# Nanobody variants against Drosophila whacked

The target was TBC1 domain family member whacked (wkd), from Drosophila melanogaster.

Target sequence: MATAPRSLDTISLCSTVSSCPDRNGFYGGFQRTDKPKEPLSKAQIIAREKKWLYMIDNWSIYMSKNYKKIRDRCRKGIPKSVRPKAWFYLSGAYLLKKKNPNVYNELLEKPGNPTTIEEIKKDKHRQFPFHEMFLDEQKVGQIELFNVLKAYSIYNPKVGFCQAQAPIAAFLLMHLPAEDAFWVFVSVCDVYLQDYFIPGLEVIQNDAGILEGLLKKTCPPVYRHLQKHKVEPLLYMTDWFLCAMTRTLPWETLLRVWDCFLAEGIRVIFKVALVIIGASLSRHKVRKTCTGLCETLAVLRSPEEHIVEEEFIINNMMRLNLRVEDFQIEHTRQKARRAKQKAQQEAESSGSGNGHRRNMPTL

Starting nanobody, numbered sequentially rather than by an antibody scheme: QVQLQESGGGLVQPGGSLRLSCAASGFTFSEYWMSWVRQAPGEGREWVSSISSSGSYTYYADSVKGRFTIARDNVKNTLYLLMDSLKSDDTAVYYCAKDTYSEYFLGDFDYWGQGTQVTVSS

Folding the sequences together gives this model.
């Protein structure tokens, strides 16, 4: 088991405030045997490794003809030895690298925007601070993290650098050589999390509304509680989505979620979020203690350890009865809602006869 | 010894405008996300808006989006809320709040001001 050090768990929101164990809580009340899944035998691991290597060798055929098998094998978990190569293929980074053989090195030779470079330098040493790869400013890991983030900022100047990107880049460098990590990073930022990092954060605001609508469908009592206490989804979901759970989940859970995320896209992040929200607030006893905004946020930011365990997250995410159509409906609904809000705001501005409202002299 | 002092509240007619200010001291203001949170009579606290440490990113609650603008001046250590097109529903005490973390928005408020009253009535 190539495990991250405990530093990953201490960086996540789950580890910052409360880690109260709950032996009988939400999980034990569902009348199932709570036995942990037994570890795979050495023979089972080798068999899965062989299947993955064969699938990678025939990747285009599997993607075009048998995608369901790729998805199902990701949901079971990618064997540790194969995971870096599997992520490289799942993300489409192998095609990006093939089409752009010198681009990463060319970007590294460029000076970059001085302001952006200083922001990267300030932030990079905060990533996984107790992991051996990132402990020392002079180590290869810190140098590679800087290089990947700098190269990306030049590659996509519309974004430049967003602080939430640093944990993603660091996470990928723990698995892949720098250039391969760069192309997976490009794919994640530009395709999987498309437009998330553009200044103004308009896309994440829309996705907050989608999450709220899906919560209403999947766990109405929790939805009603959050509405009652005016807990807006941006307050708890922004870090989860912008960092693709890299600051939120324990190491083994994070790996499993990313196995699914790279196969199935952003809907996995939505599903994981719904599991955390629902499981954290499903019990009436817990909701009784969440009598206001701050108490509710504290619970969501420090979910009980059993809620973020590997099998709990993966199993419950698959139990959610959400199809692609459910996400499409919410996307359409939020788009219509935002268009209606803009029309009302324009009507109010026109009704005032002014057209602009800024009366601030200077800032 | 963190201190947050709000000002600029008052009585205004519907459709009117106000500018709230929050003077900050006792911490390195430019390193933290800052927020406005409001509380109407008999209601719980409601998040209104947040701004990143540099001012590059802003978030708004749906109820105020398009009408309110959050801003900051890191030289003067002051947070602002420009409120336009005010409605009776905006009547509340408005609090300035400091986020616990400096990296990006977490909505974990560790310090609050005394509040400033905004009343929107005809």

All structures and binding effects here were computed, and only experiments could confirm them.

## CDR3 and its CDR2 neighbours

The first variant combined p.Phe105Tyr and p.Leu106Phe in CDR3. Neither original residue had assignable contacts, because the starting nanobody could not be placed reliably on the target. The variant ranked just as low. Its placement was also uncertain, and the starting sequence remained the working design.

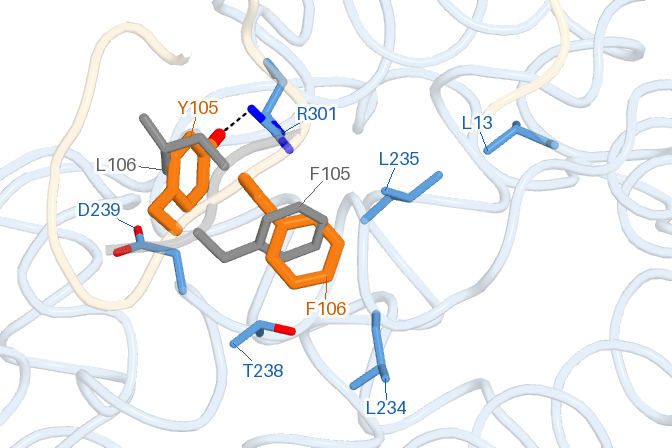
Binder replacements p.Phe105Tyr and p.Leu106Phe, with old side chains in gray, new ones in orange and target residues, including Leu234, Leu235, Asp239 and Arg301, in blue. Only one of the repeated predictions is pictured each time, with dashes for its possible hydrogen bonds; a bond that most other predictions lack is treated as absent in the text.

The next variant applied p.Tyr57Ser in CDR2, with p.Phe105Ser and p.Leu106Phe, to the same unplaced start. Predicted affinity increased greatly, and this became the working design. In the resulting pose, binder Phe106 lay against target Leu234 and Leu235, and its backbone hydrogen-bonded to target Arg301. Binder Ser57 grazed target Leu201, and binder Ser105 grazed target Asp239. Removing two bulky rings may have let the loops settle against the surface, although no single replacement could be credited.

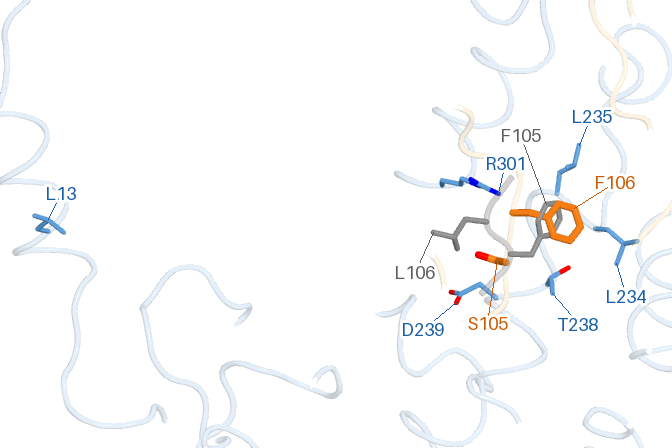
Binder p.Phe105Ser and p.Leu106Phe beside target Leu234, Leu235, Asp239 and Arg301.

Then came p.Ser53Gly and p.Ser56Gly in CDR2, together with p.Ser105Leu. The two CDR2 serines had no persistent target contact, while Ser105 sat at the edge of target Asp239. This variant was predicted to bind far worse and was dropped. It no longer had a dependable pose, so contacts could not explain the loss. Either a looser CDR2 or a hydrophobic side chain beside a carboxylate could have been responsible.

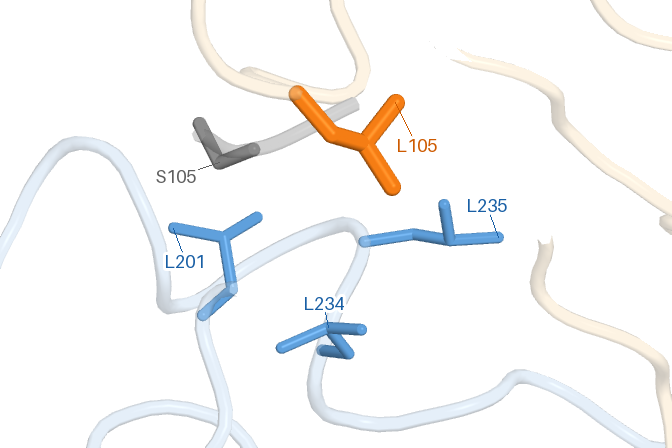
Binder p.Ser105Leu, with the earlier binder overlaid on the new pose, near target Leu201, Leu234 and Leu235.

A further variant carried only p.Ser53Gly and p.Ser56Gly, removing the same two uninvolved hydroxyls. Its rank was essentially unchanged, and it was not kept. Neither glycine engaged the target, although binder Lys65 lost a like-charge approach to target Arg337. Since the glycines were tolerated, the preceding collapse pointed to Leu105, at least in their company.

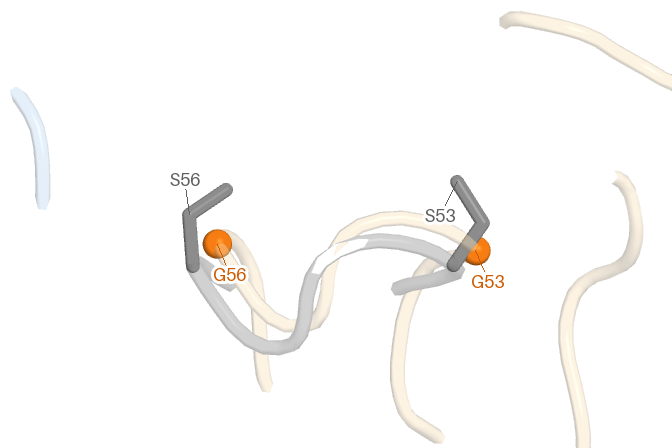
Binder p.Ser53Gly and p.Ser56Gly, with no target residue near enough to show.

The same pair, p.Ser53Gly and p.Ser56Gly, was next joined by p.Ser105Asp, changing the serine that brushed target Asp239. The modelled interaction probably got weaker, and the working design stood. Binder Asp105 formed a salt bridge with target Arg301 but also pressed against the negative Asp239. The pose shifted, binder Gly56 grazed target Gly200, and binder Tyr104 lost its packing against target Arg247. Repulsion between the carboxylates may have cost more than the salt bridge returned.

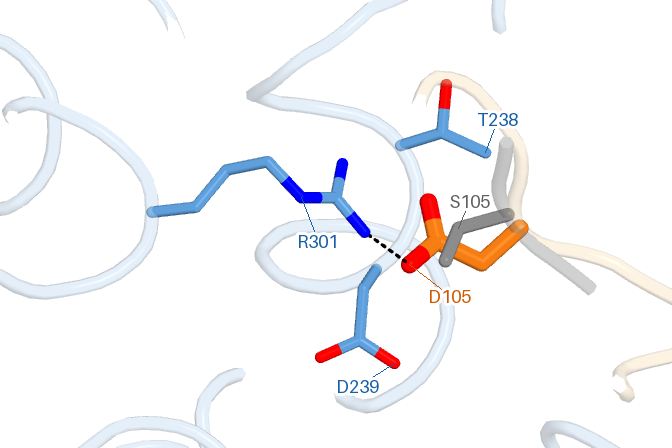
Binder p.Ser105Asp among target Thr238, Asp239 and Arg301.

## The leucine patch and the charged framework contact

On its own, p.Phe106Leu removed the ring resting on target Leu234 and Leu235. Predicted affinity barely moved, so Phe106 stayed. Leu106 covered the same two leucines, though without the backbone hydrogen bond to target Arg301, and binder Arg19 and Gly66 picked up contacts near the target's C terminus. The patch apparently accepted either an aliphatic or an aromatic side chain. That suggested the earlier large gain owed more to the serines at 57 and 105.

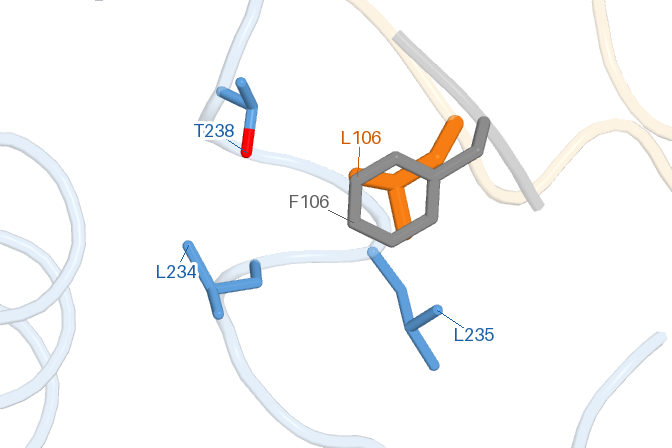
Binder p.Phe106Leu facing target Leu234, Leu235 and Thr238.

The following variant combined p.Asp62Lys, p.Ser105Arg and p.Phe106Leu. Framework Asp62 had formed a salt bridge with target Arg337 but lay close to two target acids, Glu212 and Glu232. Ser105 had skimmed target Asp239, and Phe106 had covered the leucine pair. The combination was predicted to bind better, and all three replacements entered the working design.

Binder Lys62 now formed a salt bridge with Glu212 and met Glu232 through packing and a backbone hydrogen bond. Binder Arg105 lay against target Asp239 and Arg301, despite sharing the latter's charge, while Leu106 retained both the leucine contacts and the backbone bond to Arg301. Reversing the charge beside two glutamates was a plausible source of the gain, but Arg105 could also have contributed, and neither was tested alone.

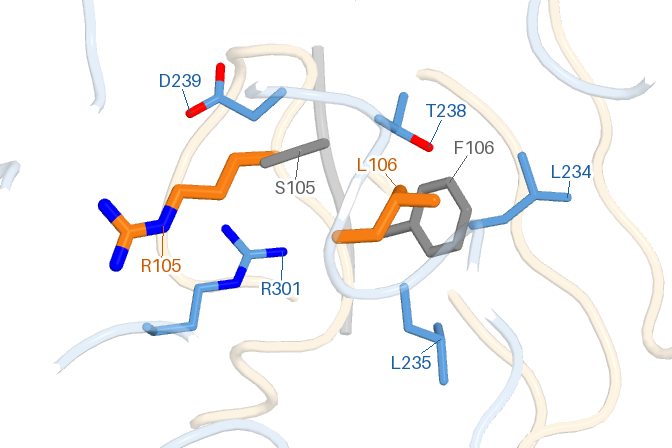
Binder p.Ser105Arg and p.Phe106Leu with target Leu234, Leu235, Asp239 and Arg301.

## The edges of CDR2 and CDR3

In this new background, p.Ser53Gly replaced a serine that still had no lasting target contact. The variant ranked about level and was set aside. Gly53 likewise made no steady contact. Binder Lys65 gained a backbone hydrogen bond to target Gln341, and binder Thr69 met target Met360 and Pro361, but these distant additions brought no evident benefit.

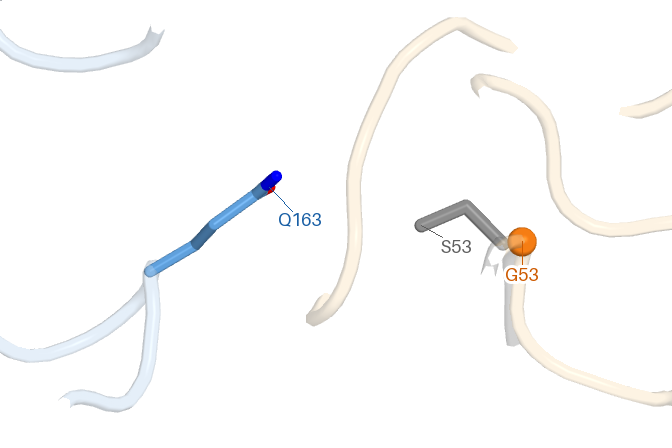
Binder p.Ser53Gly with target Gln163.

Next, p.Ser52Arg accompanied p.Ser56Gly. Ser52 had no consistent partner, and Ser56 lightly touched target Gly200. Predicted affinity decreased, so neither was adopted. Arg52 only skimmed target Pro199 and Gly200, while Gly56 kept its light contact. Elsewhere, binder Tyr101 gained a hydrogen bond and packing with target Arg247, but binder Arg105 lost its packing on target Asp239. A long, charged side chain without an acidic partner may have disturbed the neighbouring loops, though the contacts did not settle the cause.

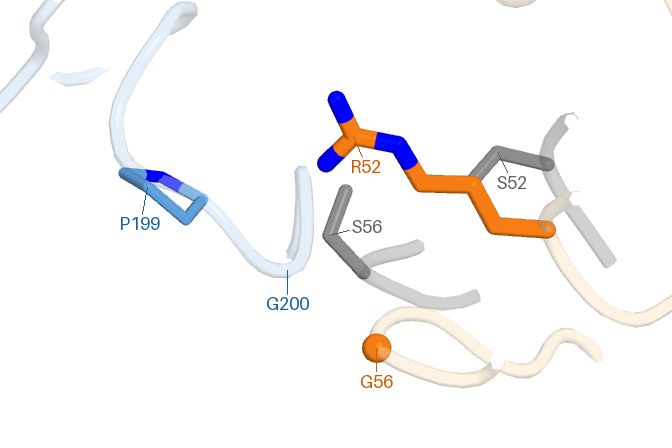
Binder p.Ser52Arg and p.Ser56Gly near target Pro199 and Gly200.

In CDR3, p.Ser102Thr and p.Glu103Gln altered two polar contacts: Ser102 had hydrogen-bonded to target Arg126, and Glu103 had formed a salt bridge with target Arg247. The modelled interaction stayed about as strong, and the working design was unchanged. Both bonds disappeared, leaving Thr102 without a steady partner and Gln103 against target Gln163. Those bonds may have been worth little in competition with water, or new contacts, including a salt bridge from binder Lys62 to target Glu232, may have compensated.

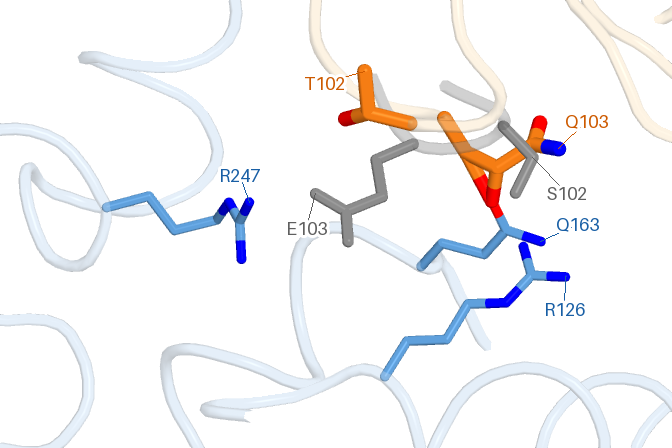
Binder p.Ser102Thr and p.Glu103Gln with target Arg126, Gln163 and Arg247.

The replacement p.Ser56Gly then appeared alone, at the serine bordering target Gly200. By the model, this variant was about as likely to bind, and it was not retained. Gly56 made the same glancing contact, and binder Thr69 and Asp84 gained polar contacts with target Arg358. Binder Arg105 again lost its packing on Asp239, so that loss alone seemed insufficient to explain the earlier decrease. Arg52 was the likelier cause in that pairing.

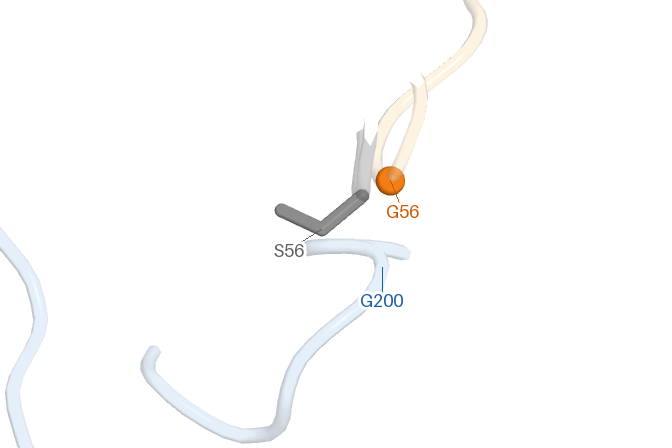
Binder p.Ser56Gly next to target Gly200.

## The surface around target Leu201

Another variant paired p.Ser56Gly with p.Tyr59Phe. Ser56 had bordered target Gly200, while Tyr59 had rested against target Ile204, Gln205 and Leu234. The modelled interaction got stronger, and both replacements joined the working design.

Phe59 kept Gln205 and Leu234 but exchanged Ile204 for target Leu201 and Thr238. Gly56 still only grazed Gly200, and binder Lys62 added a salt bridge to target Glu232. Because Gly56 alone had been neutral, Phe59 was the likely contributor. Losing the hydroxyl probably let the ring sit more comfortably between the target leucines, without a polar group to desolvate.

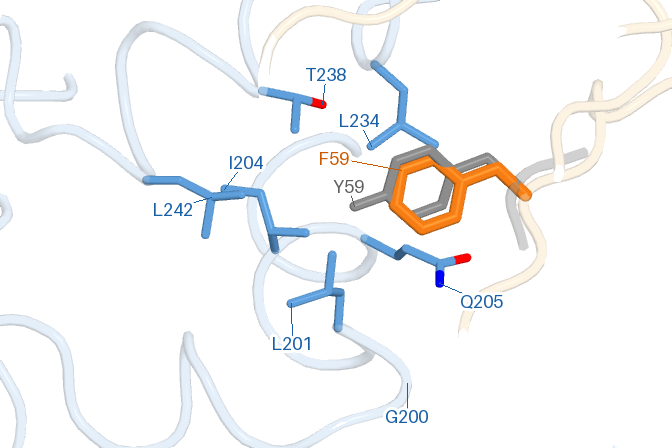
Binder p.Tyr59Phe surrounded by target Leu201, Ile204, Gln205, Leu234 and Thr238.

With those in place, p.Ser52Arg and p.Ser53Gly changed two serines that lacked stable contacts. Predicted affinity held roughly steady, and both serines were kept. Arg52 just reached target Cys162, and Gly53 had no regular partner. Arginine at 52 was therefore not always harmful. The adjacent glycine or the Phe59 background may have helped accommodate it, but it offered no apparent advantage.

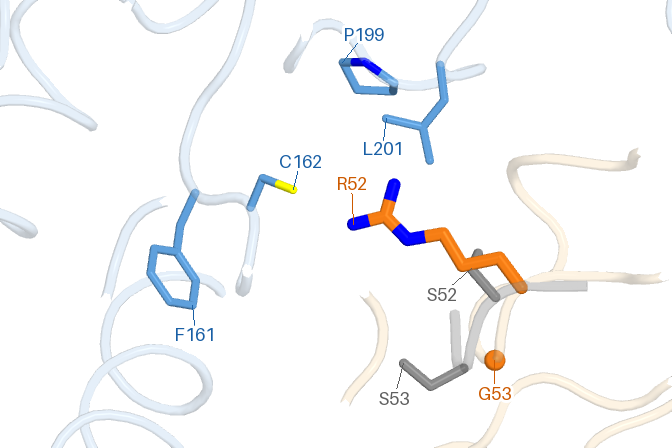
Binder p.Ser52Arg and p.Ser53Gly near target Phe161, Cys162, Pro199 and Leu201.

A variant spanning all three CDRs carried p.Trp33Phe, p.Ser57His and p.Leu106Met. Trp33 had leaned on target Leu201. Ser57 had contacted Leu201 and Gly200, hydrogen-bonding to the latter's backbone, and Leu106 had covered target Leu234 and Leu235. The variant ranked much the same and was not carried forward.

Phe33 lost steady contact, and His57 kept only Leu201. Binder Thr58 lost its backbone hydrogen bond to target Gln205, and Phe59 lost its packing on Leu201 and Gln205. Met106, however, preserved the old contacts and added target Thr238, while binder Lys65 gained a hydrogen bond to Gln205. Gains and losses may have cancelled, so the individual replacements were not necessarily neutral.

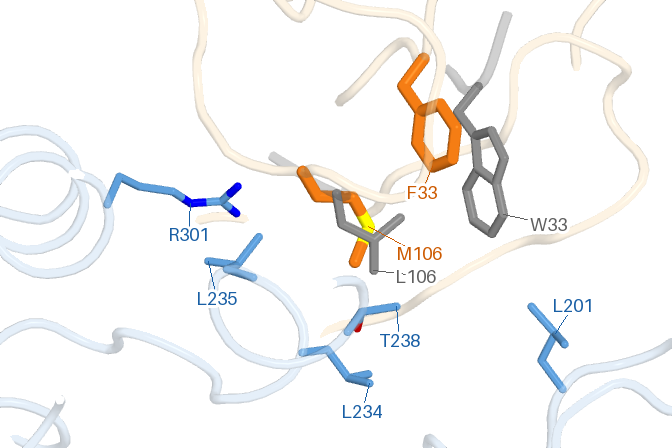
Binder p.Trp33Phe and p.Leu106Met with target Leu201, Leu234, Leu235, Thr238 and Arg301.

## The whole interface

The best design overall carried p.Ser56Gly, p.Tyr57Ser, p.Tyr59Phe, p.Asp62Lys and p.Phe105Arg, with position 106 back at leucine. It was predicted to bind far better than the start, with moderate confidence in the interface.

Final sequence: QVQLQESGGGLVQPGGSLRLSCAASGFTFSEYWMSWVRQAPGEGREWVSSISSSGGSTFYAKSVKGRFTIARDNVKNTLYLLMDSLKSDDTAVYYCAKDTYSEYRLGDFDYWGQGTQVTVSS

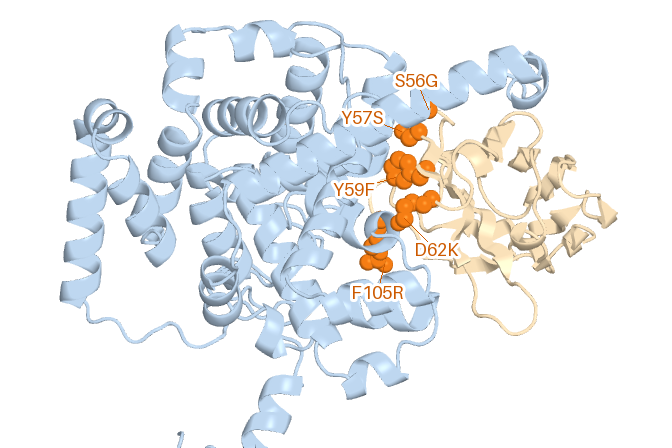
The final complex, with the target in pale blue, the binder in pale orange and side chains that differ from the start as orange spheres.

The predictions favored hydrophobic cover for target Leu201, Leu234 and Leu235. That meant phenylalanine at binder 59 and leucine at 106, where phenylalanine and, in combination, methionine also served. Binder Trp33 and Trp47 extended this cover, and the small Ser57 bonded to the backbone of target Gly200. Binder Tyr104, never varied, packed broadly against target residues including Gln163, Asp239, Leu242 and Arg247.

For charge, the predictions favored lysine at binder 62, facing target Glu212 and Glu232, together with arginine at 105 beside target Asp239. Serine also supported a pose at 105. They argued against leucine and probably aspartate there, and against retaining the original aromatic pair at 57 and 105. Arginine at 52 was neutral at best, and extra contacts with the target's C-terminal tail came with no clear predicted gain.